Client: A lysine sits among isoleucines and valines on a helix of my target, a CheY-like protein from Paraphaeosphaeria, and a 65-residue minibinder is modelled against that patch.

The target sequence is MAQPTIEASTQQQPRPNLRPKVGSTGIFVLIVEDNHINRIVCLKVLERQGHTVATVGNGQEALDFLCKTSGNRQPNLVFMDTSMPVMDGYEATRRIRRDAGMFDERMRTVPIIGLTANALRGVREQILEAGMDDYIAAPIRPRDLQVAVMRWISPKGP

The starting binder is SPEEDAELLAEQYRLLLEDPDLSPEEAYRDIDEVVDEVFPPDDVAAKELARRRLVELVEEIRASQ

A model of the two together, with the target as the first chain:
């Protein structure tokens, strides 16, 4: 036997679909969302749109995930729920943007799209002050996710 | 409760079905995978309830087209 078959490559990983396919043209998206049902629905939407998707349940898990992917394929875009237990999306974003010791320049500038419960006055200011690039207010629809990816990854966007 | 969870899932699945490019075949195919990921693997009754609710939802959408 020349080498062992890697049959358990998905054992310790959050989701089987977190591994990018070789030769895929989709982008790598990280979803940070504490609600299990919202997480799976967003994952299915983005996968159907051709993307590779990873999911985590809070801001600390997002930091841990992004730190581990340094030097590997990093997410091209992050959807970040603003309100989560343990560490909310605003604090997670601030740490990603400001910690040059933990995150390289590509990760410190990754598009981060806030997921918020509403679009009340003042939310845009909180989003921008934390260092997020944009936001989507609930209810989150498939087209909202598609438009955000196109805007922030597309040749037409920044 | 399983009934409340099935209805919440159905509400979110309805948003998925708003995609005009989603075929009925794809909508049915995704149901089992979504239910399996939301509910514990050993809670067969909850999974069956949720699956039935999502099938009903897809049928309602198809009938209105």
């Amino acid at each position: 036997m020349a080498q062992p078959t890697i049959e358990a490559s998905t054992q310790q990983q959050p989701r089987p679909n977190l591994r990018p396919k070789v030769g895929s043209t989709g982008i790598f998206v990280l979803i940070v969302e504490d609600n299990h049902i919202n997480r799976i629905v967003c994952l299915k939407v983005l996968e159907r749109q051709g993307h590779t998707v990873a999911t985590v349940g809070n801001g600390q898990e997002a930091l841990d995930f992004l730190c581990k992917t340094s030097g590997n394929r990093q997410p091209n875009l992050v959807f970040m729920d603003t309100s989560m237990p343990v560490m909310d999306g605003y604090e997670a974003t601030r740490r990603i943007r400001r910690d040059a010791g933990m995150f390289d320049e590509r990760m410190r500038t990754v598009p981060i799209i806030g997921l918020t419960a509403n679009a009340l006055r003042g939310v845009r200011e909180q989003i921008l002050e934390a260092g997020m690039d944009d936001y989507i207010a609930a209810p989150i629809r498939p087209r909202d996710l598609q438009v955000a990816v196109m805007r922030w990854i597309s040749p037409k966007g920044p | 409760s399983p009934e409340e969870d099935a209805e919440l899932l159905a509400e979110q699945y309805r948003l998925l079905l708003e995609d005009p490019d989603l075929s009925p075949e794809e909508a049915y195919r995704d149901i089992d995978e979504v239910v399996d990921e939301v509910f514990p693997p050993d809670d067969v009754a909850a999974k069956e309830l949720a699956r039935r609710r999502l099938v009903e939802l897809v049928e309602e959408i198809r009938a209105s087209q």

Consultant: That lysine is the target's Lys44. Every structure and binding effect we discuss comes from computation, and none is an experimental finding. The target's Ile37, Ile40, Val41 and Val45 offer a hydrophobic surface, accompanied by the positive charges of Lys44, Arg48 and Arg141. The binder meets them with two helices and the loop between. Each design is compared with the parent sequence, meaning the best one so far.

Client: If we swap in Leu8His/Pro20Glu/Glu37Lys, does the binder hold onto the target any differently?

Consultant: Yes, it is predicted to hold on better, and this becomes the parent sequence. In the first helix, Leu8 only grazes the target's Ile37, whereas His8 rests against it and hydrogen bonds to Asn38. In the loop, Glu20 forms a salt bridge with the target's Arg48, where proline has no lasting contact. In the second helix, Lys37 keeps the contact with the target's Ile40 but drops a hydrogen bond to His36. The pose also shifts, and the binder's Asp19 leaves Arg48. The new polar pairings may help, but no single mutation can be credited.

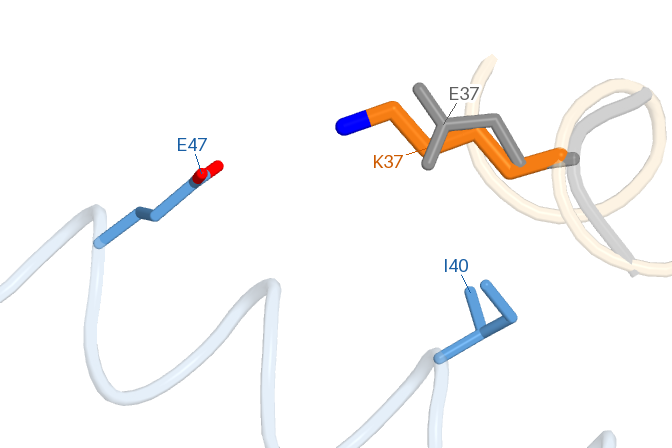
Glu37Lys near the target's Ile40 and Glu47, with the old binder laid onto the new pose; close-ups show the old side chain gray, the new one orange and target residues blue. Throughout, dashed lines are the polar contacts of just the one model drawn; the discussion ignores those that don't recur across predictions.

Client: Following Asp19Thr, how does the binder compare with the parent sequence?

Consultant: It is predicted to bind worse, so Asp19 stays. This first-helix aspartate lies against the target's Arg141, Pro142 and Arg143, with a salt bridge to Arg141 and a hydrogen bond to the Arg143 backbone. Threonine, in a shifted pose, merely brushes Arg15 and Pro142. A neutral hydroxyl probably cannot replace a carboxylate that serves both partners.

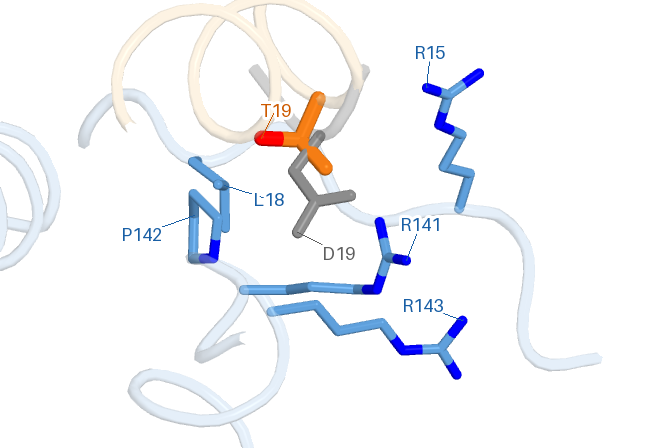
Asp19Thr with the target's Arg15, Leu18, Arg141, Pro142 and Arg143.

Client: Is binding gained or reduced with Ala6Leu?

Consultant: Gained, according to the prediction, and Leu6 joins the parent sequence. Neither residue at this first-helix position touches the target steadily. The pose shifts, bringing the binder's Leu16 and Asp21 against the target's Pro142, while the binder's Glu18 loses its salt bridge to Arg141. The contacts don't explain the gain, which may be indirect.

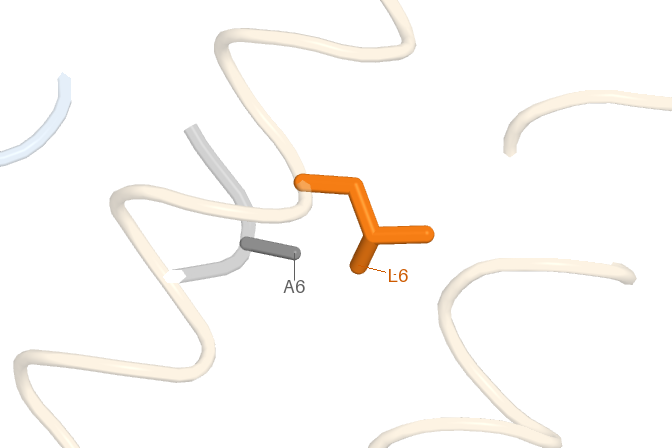
Ala6Leu, with no target residue close enough to be drawn.

Client: Does Leu9Arg change the binder's hold?

Consultant: Yes, the predicted hold is far weaker, so Leu9 stays. That first-helix leucine rests on the target's Ile37, and with arginine no reliable pose emerges. A long, positive side chain probably suits neither this hydrophobic contact nor the basic surface nearby.

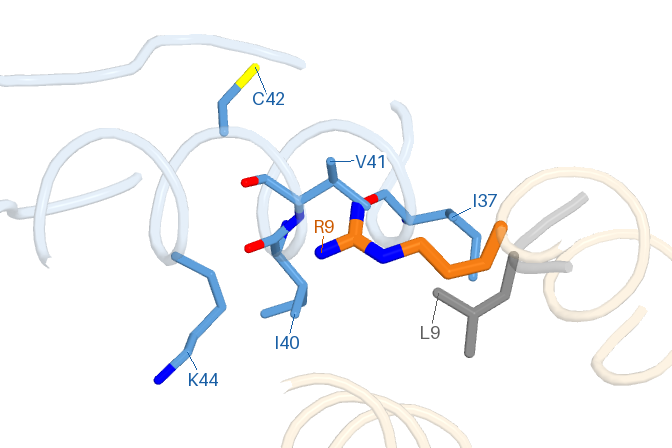
Leu9Arg laid onto the earlier pose, with the target's Ile37, Ile40, Val41, Cys42 and Lys44.

Client: How does Val34Leu compare with the parent sequence?

Consultant: It is predicted to bind far better and becomes the new parent sequence. In the second helix, Val34 touches the target's Ile40, while Leu34 lies against Lys44, whose hydrocarbon stem can serve as a packing surface. As the pose shifts, the binder's Leu15 meets the target's Pro139 and Arg141, and its Leu16 trades Pro142 for Val45. Leucine's extra reach seems to seat both helices better.

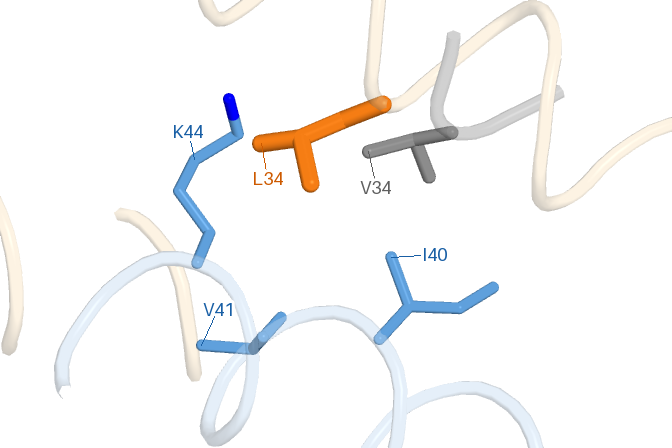
Val34Leu with the target's Ile40, Val41 and Lys44.

Client: Is binding gained or reduced with Leu34Ala?

Consultant: Sharply reduced in the prediction, so Leu34 stays. The model finds no dependable pose. Alanine's lone methyl group is presumably too short to reach the target's Lys44, which fits the advantage of leucine over valine.

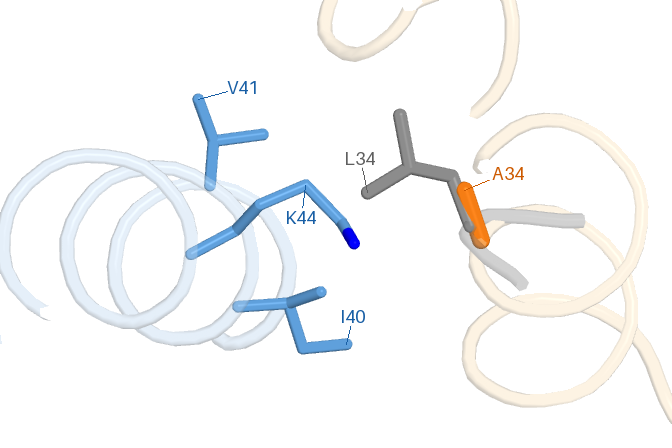
Leu34Ala laid onto the earlier pose, with the target's Ile40, Val41 and Lys44.

Client: With Leu16Phe swapped in, does the binder hold on any differently?

Consultant: Yes, it is expected to lose some hold, and we keep Leu16. This first-helix leucine touches the target's Val45, while phenylalanine spreads across Lys44, Val45, Arg48 and Pro142. The binder's Asp19 gains a salt bridge to Arg143, but its Asp30 loses one to Arg48. The ring may crowd the charged pairs around it, despite touching more of the target.

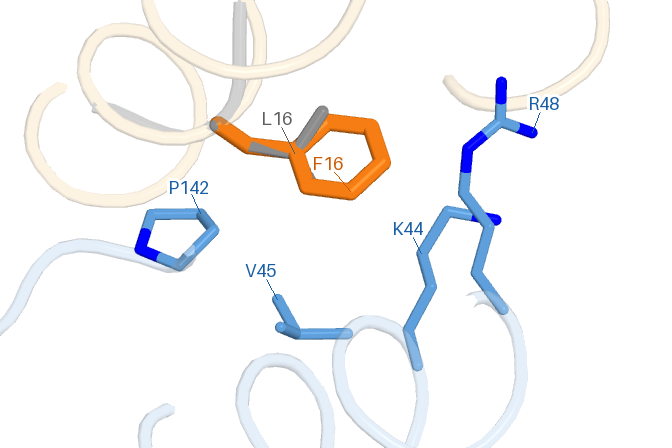
Leu16Phe with the target's Lys44, Val45, Arg48 and Pro142.

Client: Following Lys37Gln, how does binding compare?

Consultant: It is predicted to be comparable, and the parent sequence keeps Lys37. Both side chains lie against the target's Ile40. That suggests the contact uses the hydrocarbon portion they share and needs no positive tip.

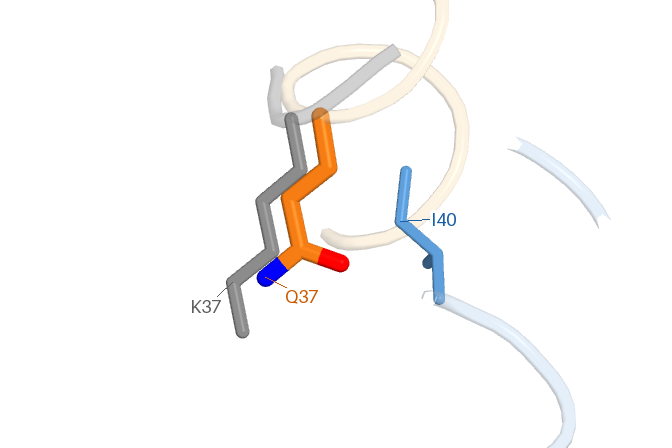
Lys37Gln with the target's Ile40.

Client: Does Leu15Asp/Glu20Leu/Asp30Trp gain or reduce binding?

Consultant: It greatly reduces predicted binding, and none of these is kept. In the parent sequence, Leu15 rests on the target's Pro139 and Arg141, Glu20 pairs with Arg48, and Asp30 in the second helix pairs with both Lys44 and Arg48. The variant has no credible pose. Removing two acids and putting a charge on a packing position could each hurt, but their shares cannot be separated.

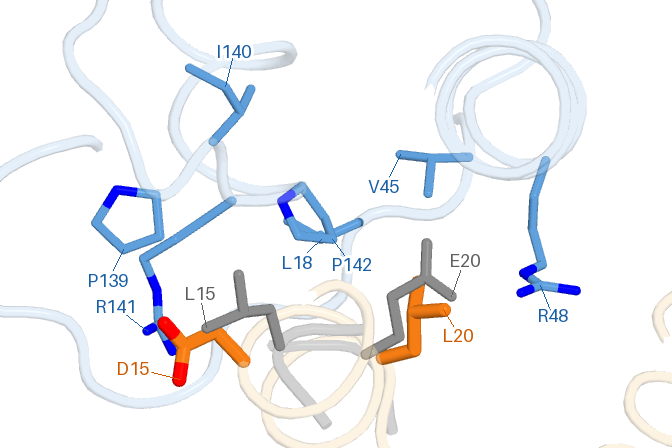
Glu20Leu and Leu15Asp laid onto the earlier pose, with the target's Leu18, Val45, Arg48 and Pro139 through Pro142.

Client: If we swap in Leu34Phe, is the hold any different?

Consultant: Yes, it is predicted to be far weaker, so leucine remains. The ring touches the target's Ile40 and Val41 as well as Lys44. Meanwhile the binder's first helix rearranges its contacts: Asp5 leaves the target's Ile37, Gln12 leaves Val41 and Leu16 leaves Val45. With valine and alanine also behind leucine, position 34 appears to need a close fit in size and shape.

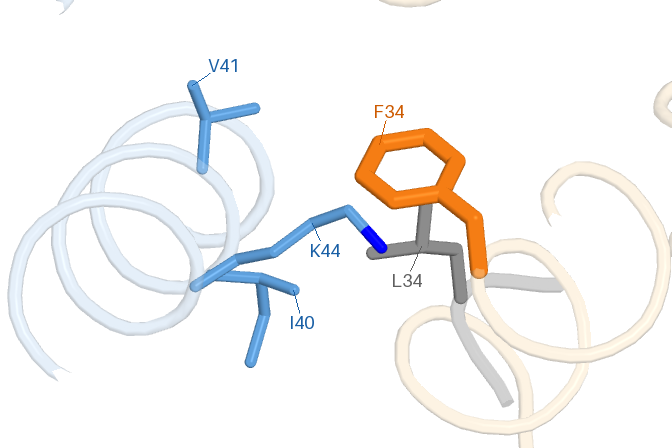
Leu34Phe with the target's Ile40, Val41 and Lys44.

Client: How does Leu15Trp/Glu20Lys/Leu34Met compare with the parent sequence?

Consultant: Its computed binding is far worse, and it is set aside. Trp15 keeps the target's Pro139 but not Arg141, and neither Lys20 nor Met34 finds a lasting partner. The pose moves, and the binder's Glu18 and Asp19 both lose their salt bridges to Arg141. Lysine may be repelled by the target's Arg48, though any of the mutations could contribute.

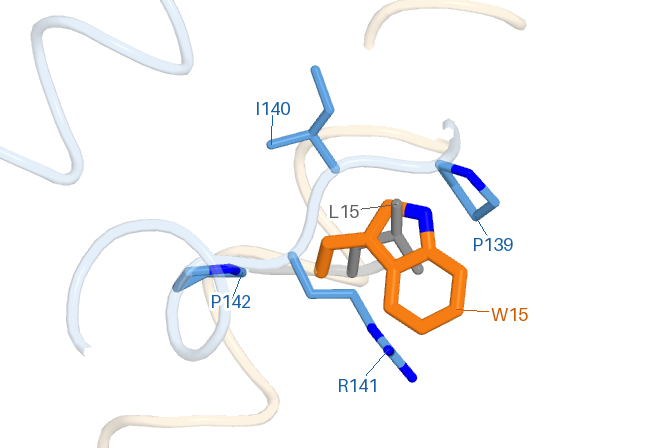
Leu15Trp with the target's Pro139, Ile140, Arg141 and Pro142.

Client: Is binding gained or reduced with Asp19Met?

Consultant: Greatly reduced, the model predicts, so Asp19 stays. Methionine keeps only the contact with the target's Pro142, giving up the Arg141 salt bridge and the hydrogen bond to the Arg143 backbone. The binder's Glu18 also lets go of Arg141. As with threonine, the missing carboxylate is the likely cause.

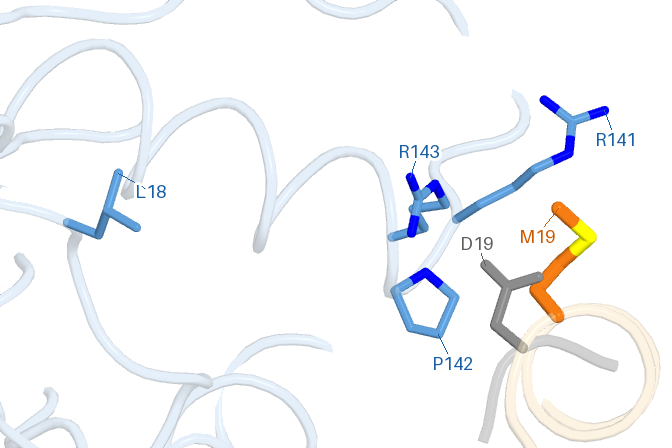
Asp19Met with the target's Leu18, Arg141, Pro142 and Arg143.

Client: Does the binder hold on differently with Glu20Phe?

Consultant: Yes, its predicted hold weakens, and Glu20 is retained. The loop glutamate touches the target's Leu18 and pairs with Arg48. Phenylalanine instead contacts the target's Pro16, Val45 and Pro142, while the binder's Leu15 moves off Pro139 and Arg141. The new hydrophobic contacts apparently fail to repay the lost salt bridge.

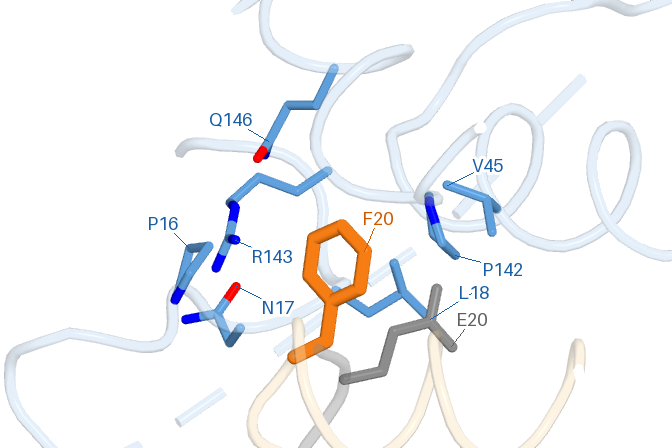
Glu20Phe with the target's Pro16, Asn17, Leu18, Val45, Pro142, Arg143 and Gln146.

Client: Following Glu18Tyr, how does the binder compare?

Consultant: It is expected to bind worse, so Glu18 stays. This first-helix glutamate forms a salt bridge with the target's Arg141, which tyrosine hardly reaches. Aromatic rings can stack on arginine, but here the charge pairing seems more useful.

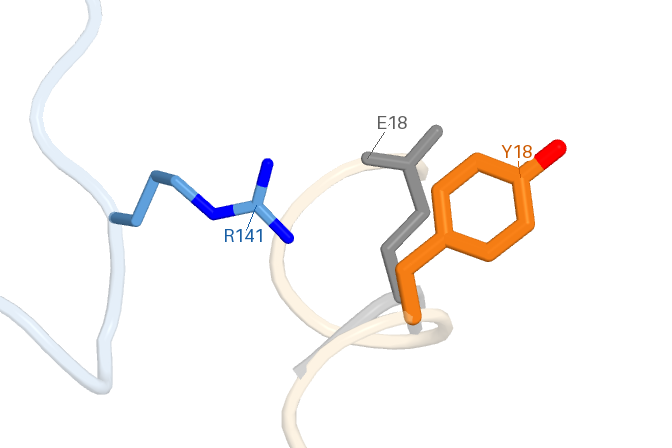
Glu18Tyr with the target's Arg141.

Client: Is binding gained or reduced with Leu9Glu/Glu26Asp/Leu34Tyr?

Consultant: Predicted binding falls steeply, and the parent sequence stands. No trustworthy pose remains. Glu9 puts a charge where leucine meets the target's Ile37, and Tyr34 puts a ring where phenylalanine fares poorly. Asp26 shortens a second-helix acid that pairs with the target's Arg19. The first two echo earlier losses, but none is tested alone.

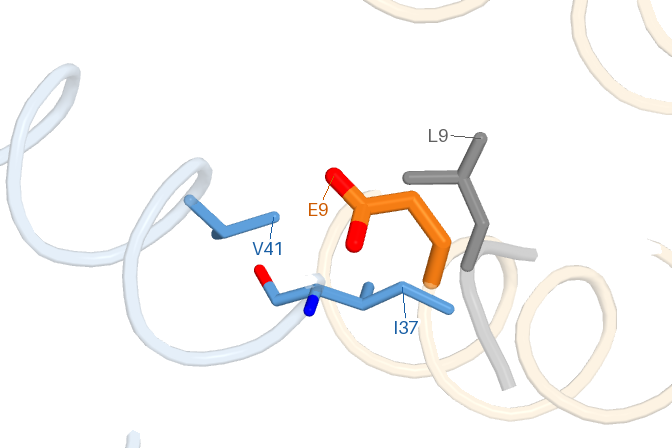
Leu9Glu laid onto the earlier pose, with the target's Ile37 and Val41.

Client: If we swap in Asp5Met/Leu15Trp/Asp19Phe, does the hold change?

Consultant: Yes, it is modelled as far weaker, and these are not carried forward. Met5 touches the target's Ile37 just as aspartate does, and Trp15 adds Pro142 to leucine's contacts. Phe19 lies against Pro142, Arg143 and Gln146 but lacks aspartate's salt bridge and hydrogen bond, and the binder's Glu18 loses Arg141 too. That resembles Asp19Met, although the other mutations may share the blame.

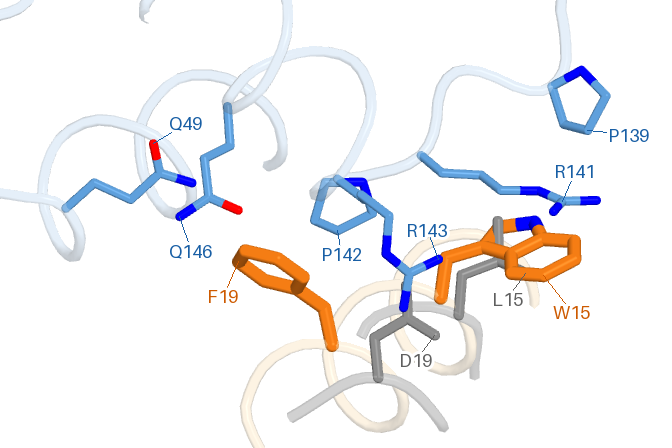
Asp19Phe and Leu15Trp with the target's Gln49, Pro139, Arg141, Pro142, Arg143 and Gln146, the old binder laid onto the new pose.

Client: How does Leu16Phe/Asp30Gln/Gln65Asp compare with the parent sequence?

Consultant: It is predicted to bind far worse and is dropped. Phe16 spreads over the same target residues as before. Gln30 hydrogen bonds to the target's Lys44 but cannot form aspartate's salt bridges to Lys44 and Arg48, and the binder's Leu34 slips off Lys44. At the binder's tail, Asp65 loses a faint contact with the target's Arg15. The loss exceeds that of Leu16Phe alone, plausibly because position 30 is neutralized, though that mutation is not isolated.

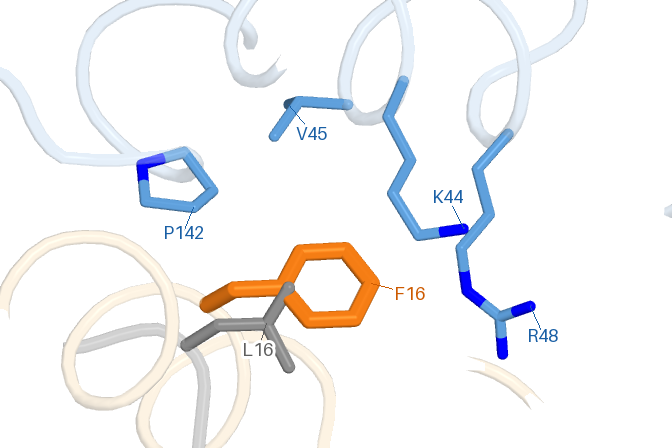
Leu16Phe with the target's Lys44, Val45, Arg48 and Pro142, the old binder laid onto the new pose.

Client: Is binding gained or reduced with Asp5Val/Leu15Trp/Val38Lys?

Consultant: Heavily reduced in the prediction, so the parent sequence is unchanged. The binder's Asp5 and Val38 both normally touch the target's Ile37, and Leu15 covers Pro139 and Arg141. The variant yields no convincing pose. A lysine beside Ile37 may be unwelcome, but the cause is unresolved. Every design containing Trp15 fares badly, always alongside other mutations.

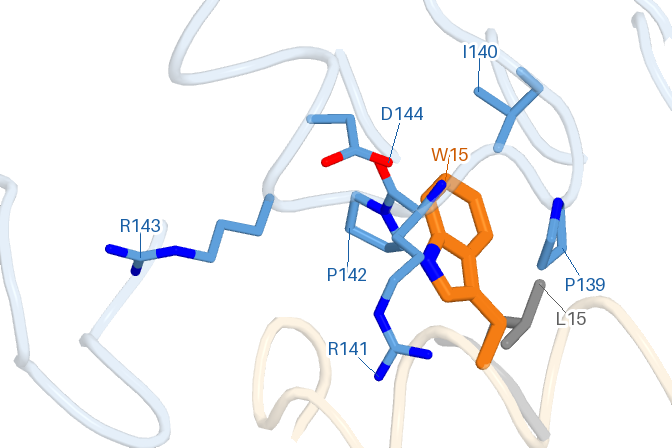
Leu15Trp laid onto the earlier pose, with the target's Pro139 through Asp144.

Client: Which design comes out best overall?

Consultant: The one carrying Ala6Leu/Leu8His/Pro20Glu/Val34Leu/Glu37Lys. It is predicted to bind far better than the starting binder, with a confidently modelled interface.

Its sequence is SPEEDLEHLAEQYRLLLEDEDLSPEEAYRDIDELVDKVFPPDDVAAKELARRRLVELVEEIRASQ

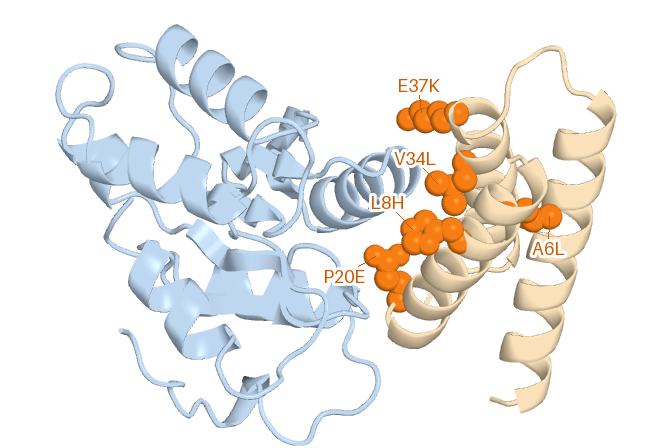
The final complex, with the target pale blue, the binder pale orange and side chains that differ from the start as orange spheres.

Client: What does this target want from a binder?

Consultant: The predictions favor moderately sized hydrophobic side chains at the center: the binder's Leu9 on the target's Ile37, Leu16 on Val45 and especially Leu34 on Lys44. Leu15 and Val38 add packing, and His8 adds a hydrogen bond, though none of these is tested alone. Leu6 helps without a steady contact, and position 37 accepts lysine or glutamine.

Around that center, they favor acids facing the target's positive charges: the binder's Glu18 and Asp19 at Arg141, Glu20 at Arg48 and, on less direct evidence, Asp30 at Lys44 and Arg48. They disfavor a charge at position 9, a smaller side chain at 34, aromatic rings at 16 or 34, and trading those acids for neutral residues, even ones that touch more of the target.